Designing a minibinder against the phosphodiesterase RpfG

A tryptophan on a helix of the cyclic di-GMP phosphodiesterase response regulator RpfG, from Eubacteriales, marks the site addressed by this 78-residue minibinder. Nonpolar side chains and a nearby loop extend the surface.

Target sequence: MCKQARHCKGGHFITTYQTSYTPFLRLLGEVPKEYIGHTQHFQSLVYHLLLWTRERGLLGDMPEDEIGLIATLSAYHDIGKTMLRPTLLYKQGPLSPQEFEQLKTHPGWGEFLVDLMIPELRGTTTHRYACEICRWHHERWDGGGYPDGLKGNEIPKYLQVVSLADIYDALVAPRSYKKPIRHRRAANMIAGGECGVFWPPLVTAFAERVSSIQSEVYGEEPDPPEW

Starting binder: MGNYKRDDKIFKKFLKAYKKFAEGDISVTFESAKKILREYFKSPEMVPIFLERHAAFLKKHGEEGELTEDEYDDIFEV

This is the structural model for those sequences.
């Protein structure tokens, strides 16, 4: 069986998982890369956060190969942005309410596009994760997210990890239009609710791992200790 | 092969619905555009091809916010 671990961030995940989704991964790889706006570290971030969250007893006995599948699929959470205007996506400054309503359609576009790509997998775990990741990665624990306004336990717990990872990666990544934010500061912004409300046990578990994230996922030297 | 003209007509319908979406008429265009695209796609392999075509179109034409008839015609020269 051909293993695809060398194309997956975070090491050996998905090497023993479902080979039936390889054609889906091939189709995803054909999506224009300019609309996938996260770092090369994102899949590894999702993978490690899911593992650590499971270690805390917060994801039940989720199998490691499903963790690998989620991490792989999570790279494409924003595929629906391919349906939006570049001037909307890259606007500097705040969006108008009308512009924000347009932006809020990308989860529904993403769900629609991935569903069309894998009709033969409908009813499978792979299809469910692909659709849920696209549709719900902007849902927030307090119900203030979109598109459905899911609240608390209505949100699959693994999606809170994907959503937090998305925000964290966006904060720490270098961008041509802004300086990257230091890892500890990004974590404090998330814990302080500046990026929306996340599942509180997850925020606690995540905050304990910031140094590990920085070194093990991003390959960066930890911030100097405070004396 | 015999569906080439029909596929172009379906894609033109999508672009008209998308134009209304880009102008801010979200409730009309989002669900209508999805219905049109379901008729357009005959296989999963068409999705990434469509995304590449649509992205190229937006870079060439959509940044100005409105499509001319020539821009619509250009779409069907692919």
């Amino acid at each position: 069986m051909c293993k695809q671990a060398r194309h997956c961030k975070g090491g050996h995940f998905i090497t023993t998982y479902q080979t039936s989704y390889t054609p889906f991964l091939r189709l995803l790889g054909e999506v224009p890369k300019e609309y996938i706006g996260h770092t090369q570290h994102f899949q590894s971030l999702v993978y490690h956060l899911l593992l650590w969250t499971r270690e805390r007893g917060l994801l039940g006995d989720m199998p490691e190969d499903e963790i690998g599948l989620i991490a792989t699929l999570s790279a494409y959470h924003d595929i629906g942005k391919t349906m939006l205007r570049p001037t909307l996506l890259y606007k500097q400054g705040p969006l108008s309410p009308q512009e924000f309503e347009q932006l809020k359609t990308h989860p529904g576009w993403g769900e629609f596009l991935v569903d069309l790509m894998i009709p033969e997998l409908r009813g499978t775990t792979t299809h469910r994760y692909a659709c849920e990741i696209c549709r719900w990665h902007h849902e927030r624990w307090d119900g203030g997210g979109y598109p459905d306004g899911l609240k608390g336990n209505e949100i699959p717990k693994y999606l809170q990890v994907v959503s937090l990872a998305d925000i964290y990666d966006a904060l720490v990544a270098p961008r041509s239009y802004k300086k990257p934010i230091r890892h500890r500061r990004a974590a404090n912004m998330i814990a302080g609710g500046e990026c929306g409300v996340f599942w509180p046990p997850l925020v606690t578990a995540f905050a304990e791992r910031v140094s590990s994230i920085q070194s093990e996922v991003y390959g960066e030297e930890p911030d100097p200790p405070e004396w | 092969m015999g569906n080439y003209k029909r596929d172009d007509k379906i894609f033109k319908k999508f672009l008209k619905a998308y134009k209304k979406f880009a102008e801010g008429d979200i409730s009309v265009t989002f669900e209508s555009a999805k219905k049109i695209l379901r008729e357009y796609f005959k296989s999963p392999e068409m999705v990434p091809i469509f995304l590449e075509r649509h992205a190229a179109f937006l870079k060439k034409h959509g940044e100005e916010g409105e499509l001319t008839e020539d821009e619509y015609d250009d779409i069907f020269e692919v």

None of these binders has been made or assayed; all structures and binding effects are computed. Each variant is built on and compared with the parent, the best design so far. Edits always refer to binder residues.

What does P44F do in binder helix 3?

Result: Predicted affinity decreases. The parent's proline rests against target M117 and P119, whereas the variant cannot be placed reliably. A phenyl ring may be too bulky here.

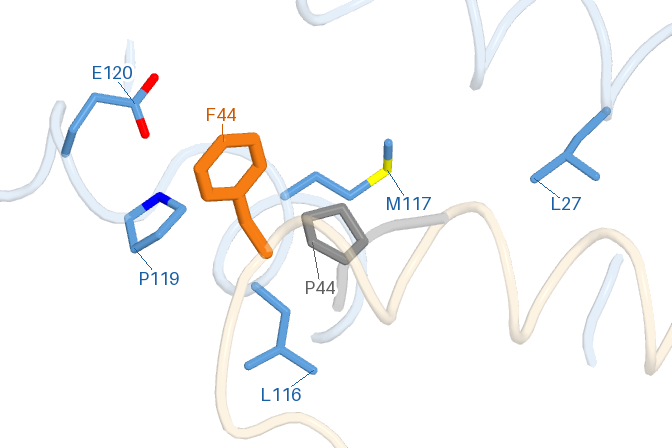
P44F near target M117 and P119, with the old side chain gray, the new one orange and target residues blue. Dashes in these pictures mark polar contacts in a single prediction; the text goes by what most predictions agree on, which may be fewer bonds.

How does E23P+E63L, in helices 1 and 3, fare?

Result: The variant is predicted to bind more weakly. In the parent, E23 grazes target Q98 and E63 lies against target P86; the new arrangement is uncertain. Proline could disturb helix 1, but the two effects cannot be separated.

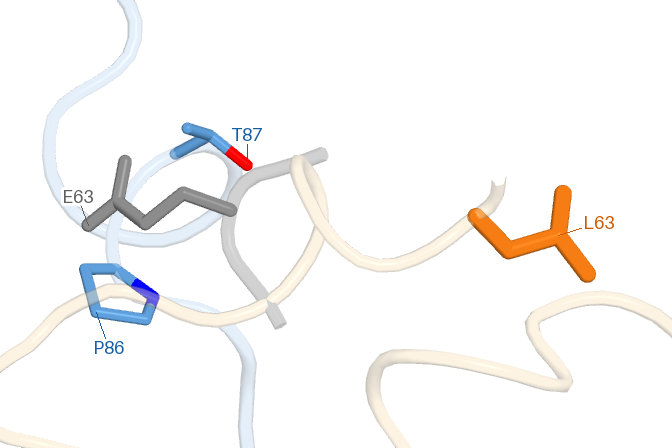
E63L beside target P86 and T87, overlaid on the parent's pose.

What follows from I26K+E45Y?

Result: The pair is predicted to be deleterious. The binder's loop residue I26 leans on target E101 and Q102, while E45 in helix 3 only brushes target L27. Losing isoleucine's packing may matter, though the variant yields no dependable pose to check.

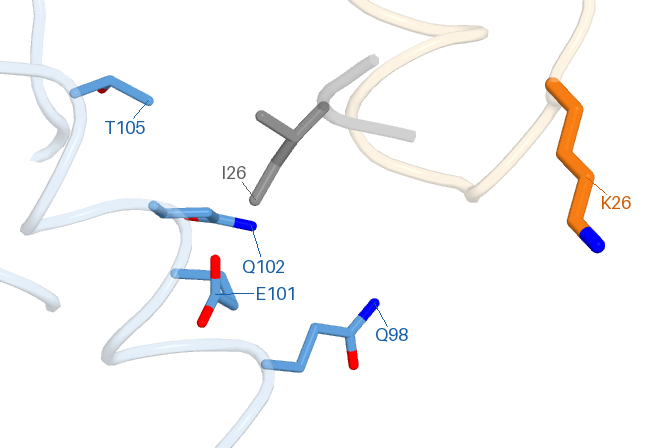
I26K near target E101 and Q102, overlaid on the parent's pose.

What happens with L51G in helix 3?

Result: The modelled interface deteriorates. Leucine meets target L113, and with glycine the binder's placement becomes unclear. Glycine removes the nonpolar side chain and tends to loosen helices, either of which could contribute.

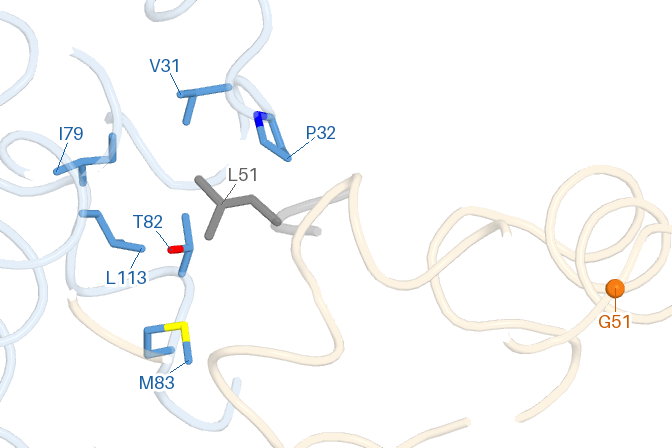
L51G near target M83 and L113, overlaid on the parent's pose.

How does F30Q in helix 2 affect the design?

Result: Predicted affinity increases greatly, and F30Q is carried forward. Phenylalanine lies against target T105, G108 and W109. Glutamine still touches G108 and W109, and its amide hydrogen-bonds to the T105 backbone, which a phenyl ring cannot do. Satisfying that polar group plausibly explains the gain. Elsewhere, binder F21 reaches target W109 and binder K34 bonds to the target G108 backbone, while binder A22 loses its backbone hydrogen bond to target Q102.

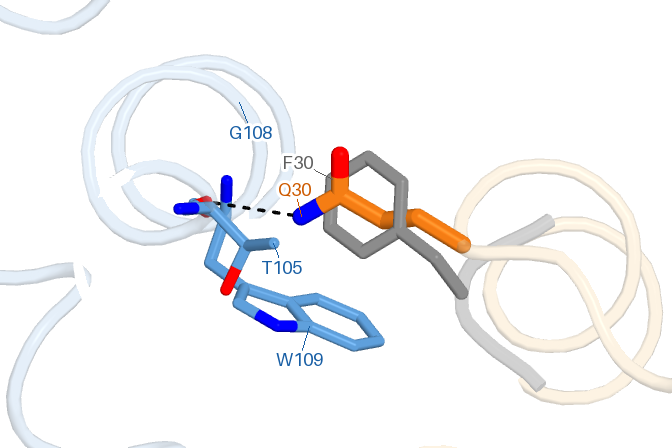
F30Q with target T105, G108 and W109.

What is the effect of P44F+F50I, both in helix 3?

Result: This variant is predicted to bind much more weakly. The parent's P44 contacts target M117 and P119, and its F50 contacts target M83; no trustworthy pose emerges after the edits. P44F is unfavorable alone on an earlier parent, so the share due to F50I is unknown.

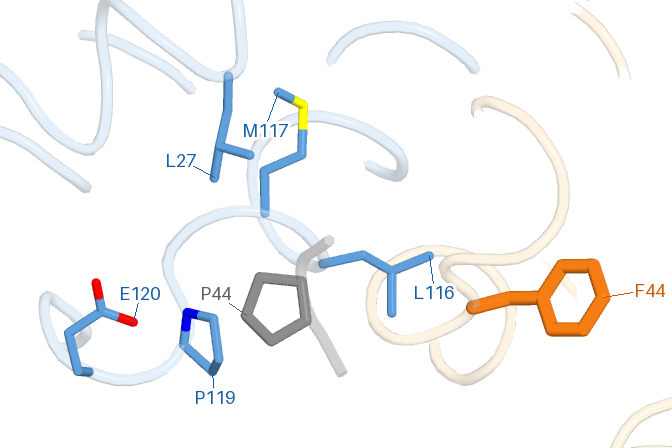
P44F near target M117 and P119, overlaid on the parent's pose.

What comes of Y18L+Q30E?

Result: The modelled interface deteriorates sharply. Y18 in helix 1 packs against target M83 and hydrogen-bonds to its backbone, whereas leucine hardly reaches it. E30 stays on target W109 but loses glutamine's G108 contact and T105 bond, probably because a carboxylate cannot donate a hydrogen to a backbone carbonyl. The binder also shifts: its L37 meets target W109, and its F21 loses a backbone bond to target Q102. Either edit could be responsible.

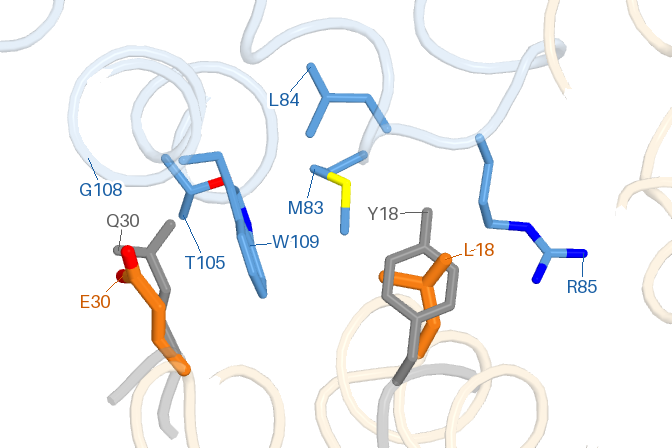
Y18L+Q30E with target M83, T105 and W109.

How does helix 2 respond to R38P?

Result: The edit is predicted to be strongly deleterious. Arginine lies against target F112, while the proline variant has no well-defined placement. Proline lacks the backbone amide hydrogen that helices use, so it may distort this helix as well as remove a contact.

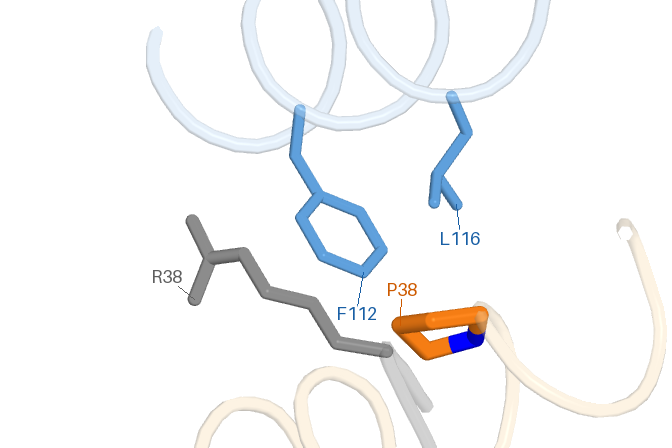
R38P near target F112 and L116.

What does G24H do in the loop after helix 1?

Result: Predicted affinity decreases. Glycine skims target Q98 and Q102, but histidine finds no lasting partner. Binder A22 regains its bond to target Q102, while binder Q30 loses contact with target G108. The turn may depend on glycine's flexibility.

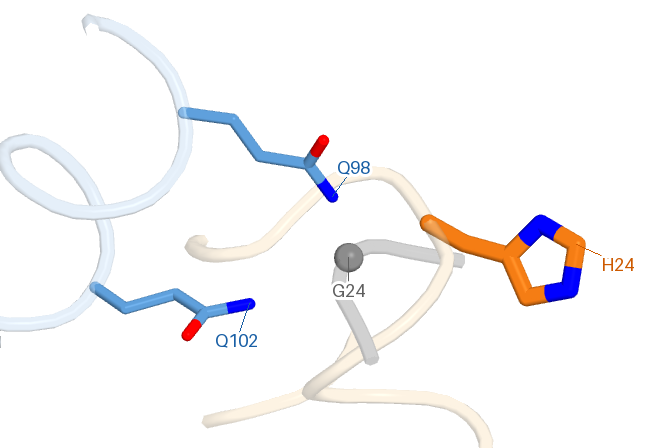
G24H beside target Q98 and Q102.

How does K34N+L51A compare with the parent?

Result: It is predicted to bind far more weakly. K34 in helix 2 stretches along target W109 and F112 and bonds to the G108 backbone, while binder L51 touches target L113. Shortening both probably removes packing in two places, although the variant's pose is too uncertain to show this.

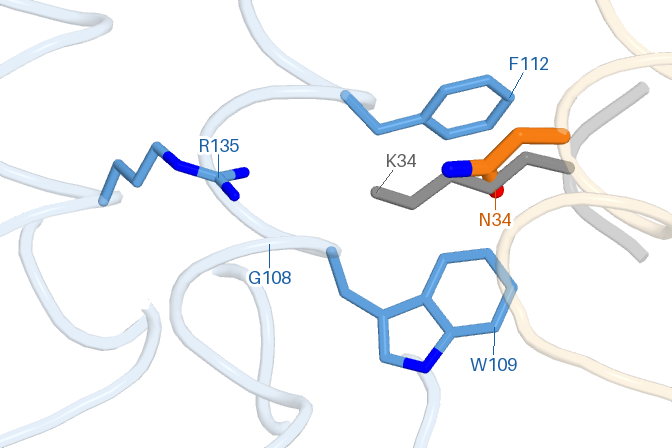
K34N with target G108, W109, F112 and R135.

What changes with H61F in helix 3?

Result: The modelled interface improves, and this variant becomes the parent. Histidine has no consistent target contact, whereas phenylalanine settles against target R85. An aromatic ring can cover arginine's long side chain and flat charged end, which may account for the gain. Binder L58 also trades target P86 for L84.

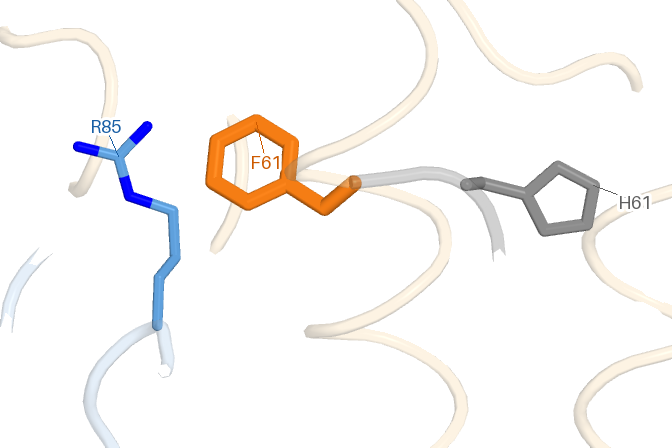
H61F beside target R85, with the earlier binder overlaid on the new pose.

Where does K34M leave the design?

Result: The edit is predicted to be neutral and is not kept. Methionine rests on target G108, W109 and F112. It gives up lysine's backbone hydrogen bond but also removes a positive charge near target R135, and binder Q30 slips off target G108. These effects may cancel, suggesting that a long, flexible chain matters more here than charge.

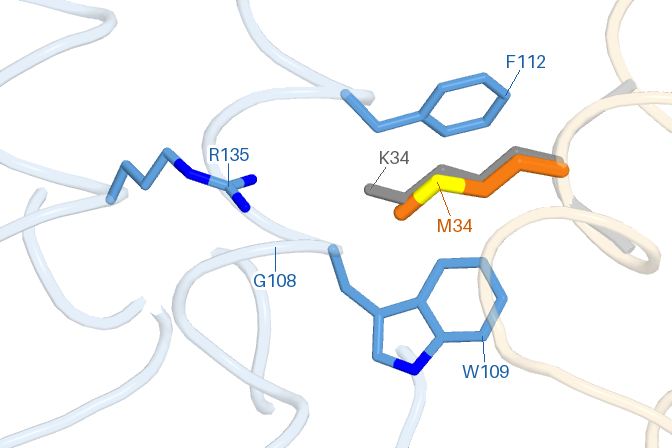
K34M with target G108, W109, F112 and R135.

What about Y18F+K34W?

Result: Predicted affinity decreases steeply. The parent's Y18 touches target W109 and bonds to the M83 backbone, and its K34 spans target W109 and F112. The variant cannot be positioned with confidence. Phenylalanine lacks the bonding hydroxyl and tryptophan may crowd the target's rings, but neither edit is tested alone.

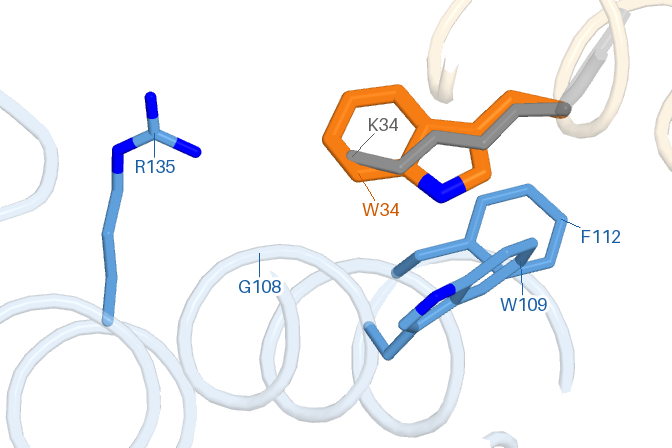
K34W with target G108, W109, F112 and R135.

What does A33L+G62D do?

Result: The variant is predicted to bind more tightly, and both edits are retained. In helix 2, alanine scarcely reaches target W109, while leucine packs against it. In helix 3, glycine has no stable partner, while aspartate forms a salt bridge with target R85 and nestles against T87, hydrogen-bonding to its backbone and side chain. Binder F21 leaves target W109, and binder K34 loses its bond to target G108. Added nonpolar contact, the polar network or both may outweigh those losses.

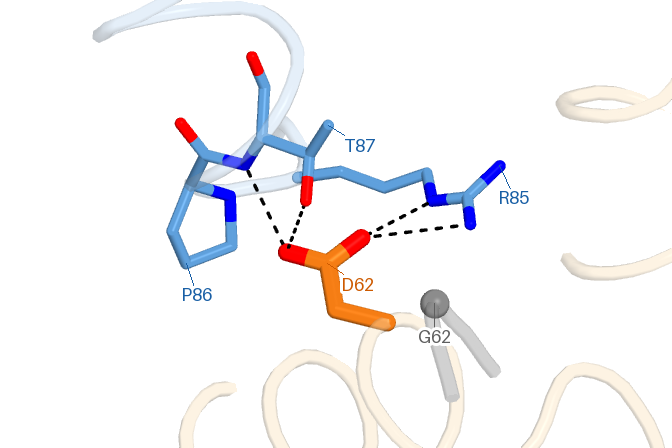
G62D with target R85, P86 and T87.

How does F21Y+D62E fare?

Result: The modelled interface deteriorates. F21 in helix 1 sits on target T105 and bonds through its backbone to target Q102; tyrosine merely grazes target T105 and W109. E62 keeps the hydrogen bonds to target T87 and touches R85 and P86, but the salt bridge disappears, perhaps because glutamate is too long. Binder H54 also loses its bond to the target M83 backbone, and binder L58 leaves target L84. The cost cannot be assigned to one edit.

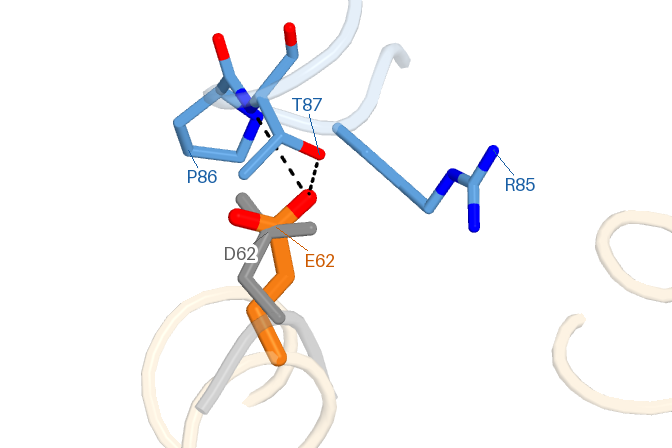
D62E with target R85, P86 and T87.

What does the charge reversal E52K do in helix 3?

Result: Predicted affinity is essentially unchanged, so the parent stays. Glutamate makes no persistent contact, while lysine reaches target P32 and binder P48 picks up target V31. These extra contacts apparently add little.

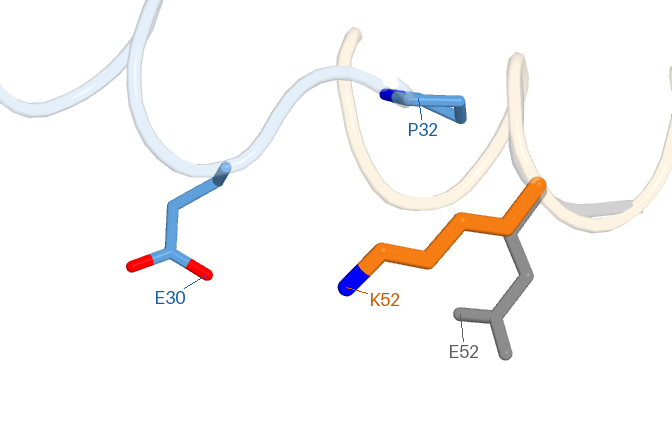
E52K near target E30 and P32.

What is the effect of D8K+F41I?

Result: The pair is predicted to be beneficial and is kept. Position 8 in helix 1 has no steady target partner before or after, and loop position 41 rests on target L116 with either side chain. The contacts do not explain the gain.

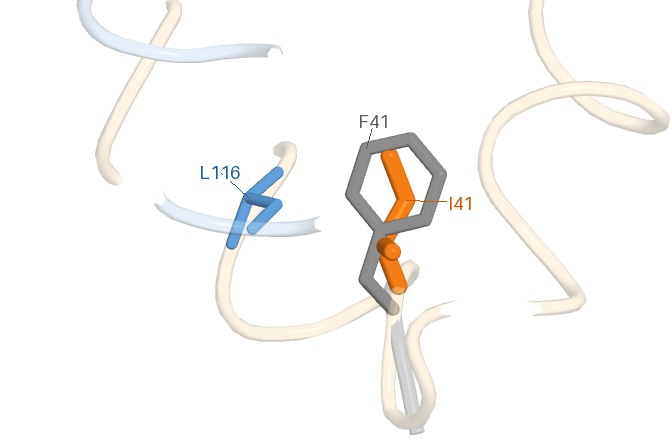
F41I beside target L116.

The best design overall carries D8K+F30Q+A33L+F41I+H61F+G62D. Its interface is modelled with confidence, and it is predicted to bind far more tightly than the start.

Final binder: MGNYKRDKKIFKKFLKAYKKFAEGDISVTQESLKKILREYIKSPEMVPIFLERHAAFLKKFDEEGELTEDEYDDIFEV

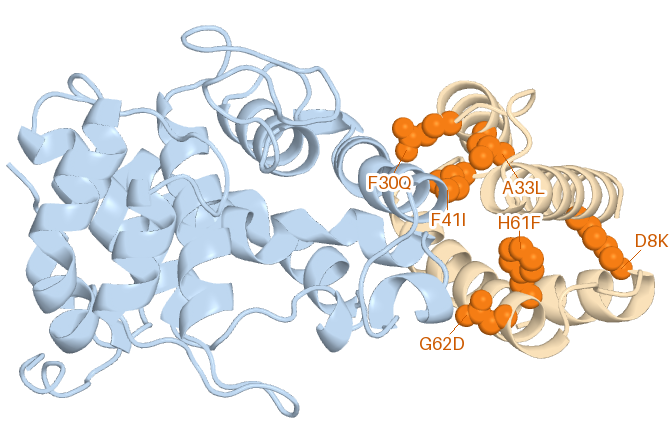
The final complex, with the target pale blue, the binder pale orange and side chains that differ from the start as orange spheres.

Around target W109 and F112, the predictions favor glutamine at binder position 30 to bond with the target T105 backbone, and a long, flexible lysine or methionine at 34. Leucine at 33 is supported as part of a pair. Along the target stretch from M83 to T87, they favor phenylalanine at binder position 61 and, on evidence from paired edits, a hydrogen-bonding tyrosine at 18 and a short acidic side chain at 62.

Against target L113, L116, M117 and P119, the favored binder side chains are nonpolar: L51, P44 and, less certainly, I41. The predictions argue against proline at 38, a bulky ring at 30 or 44, histidine in place of G24, trimming L51, and combinations that sacrifice the hydrogen bonds to the backbones of target M83 and T105.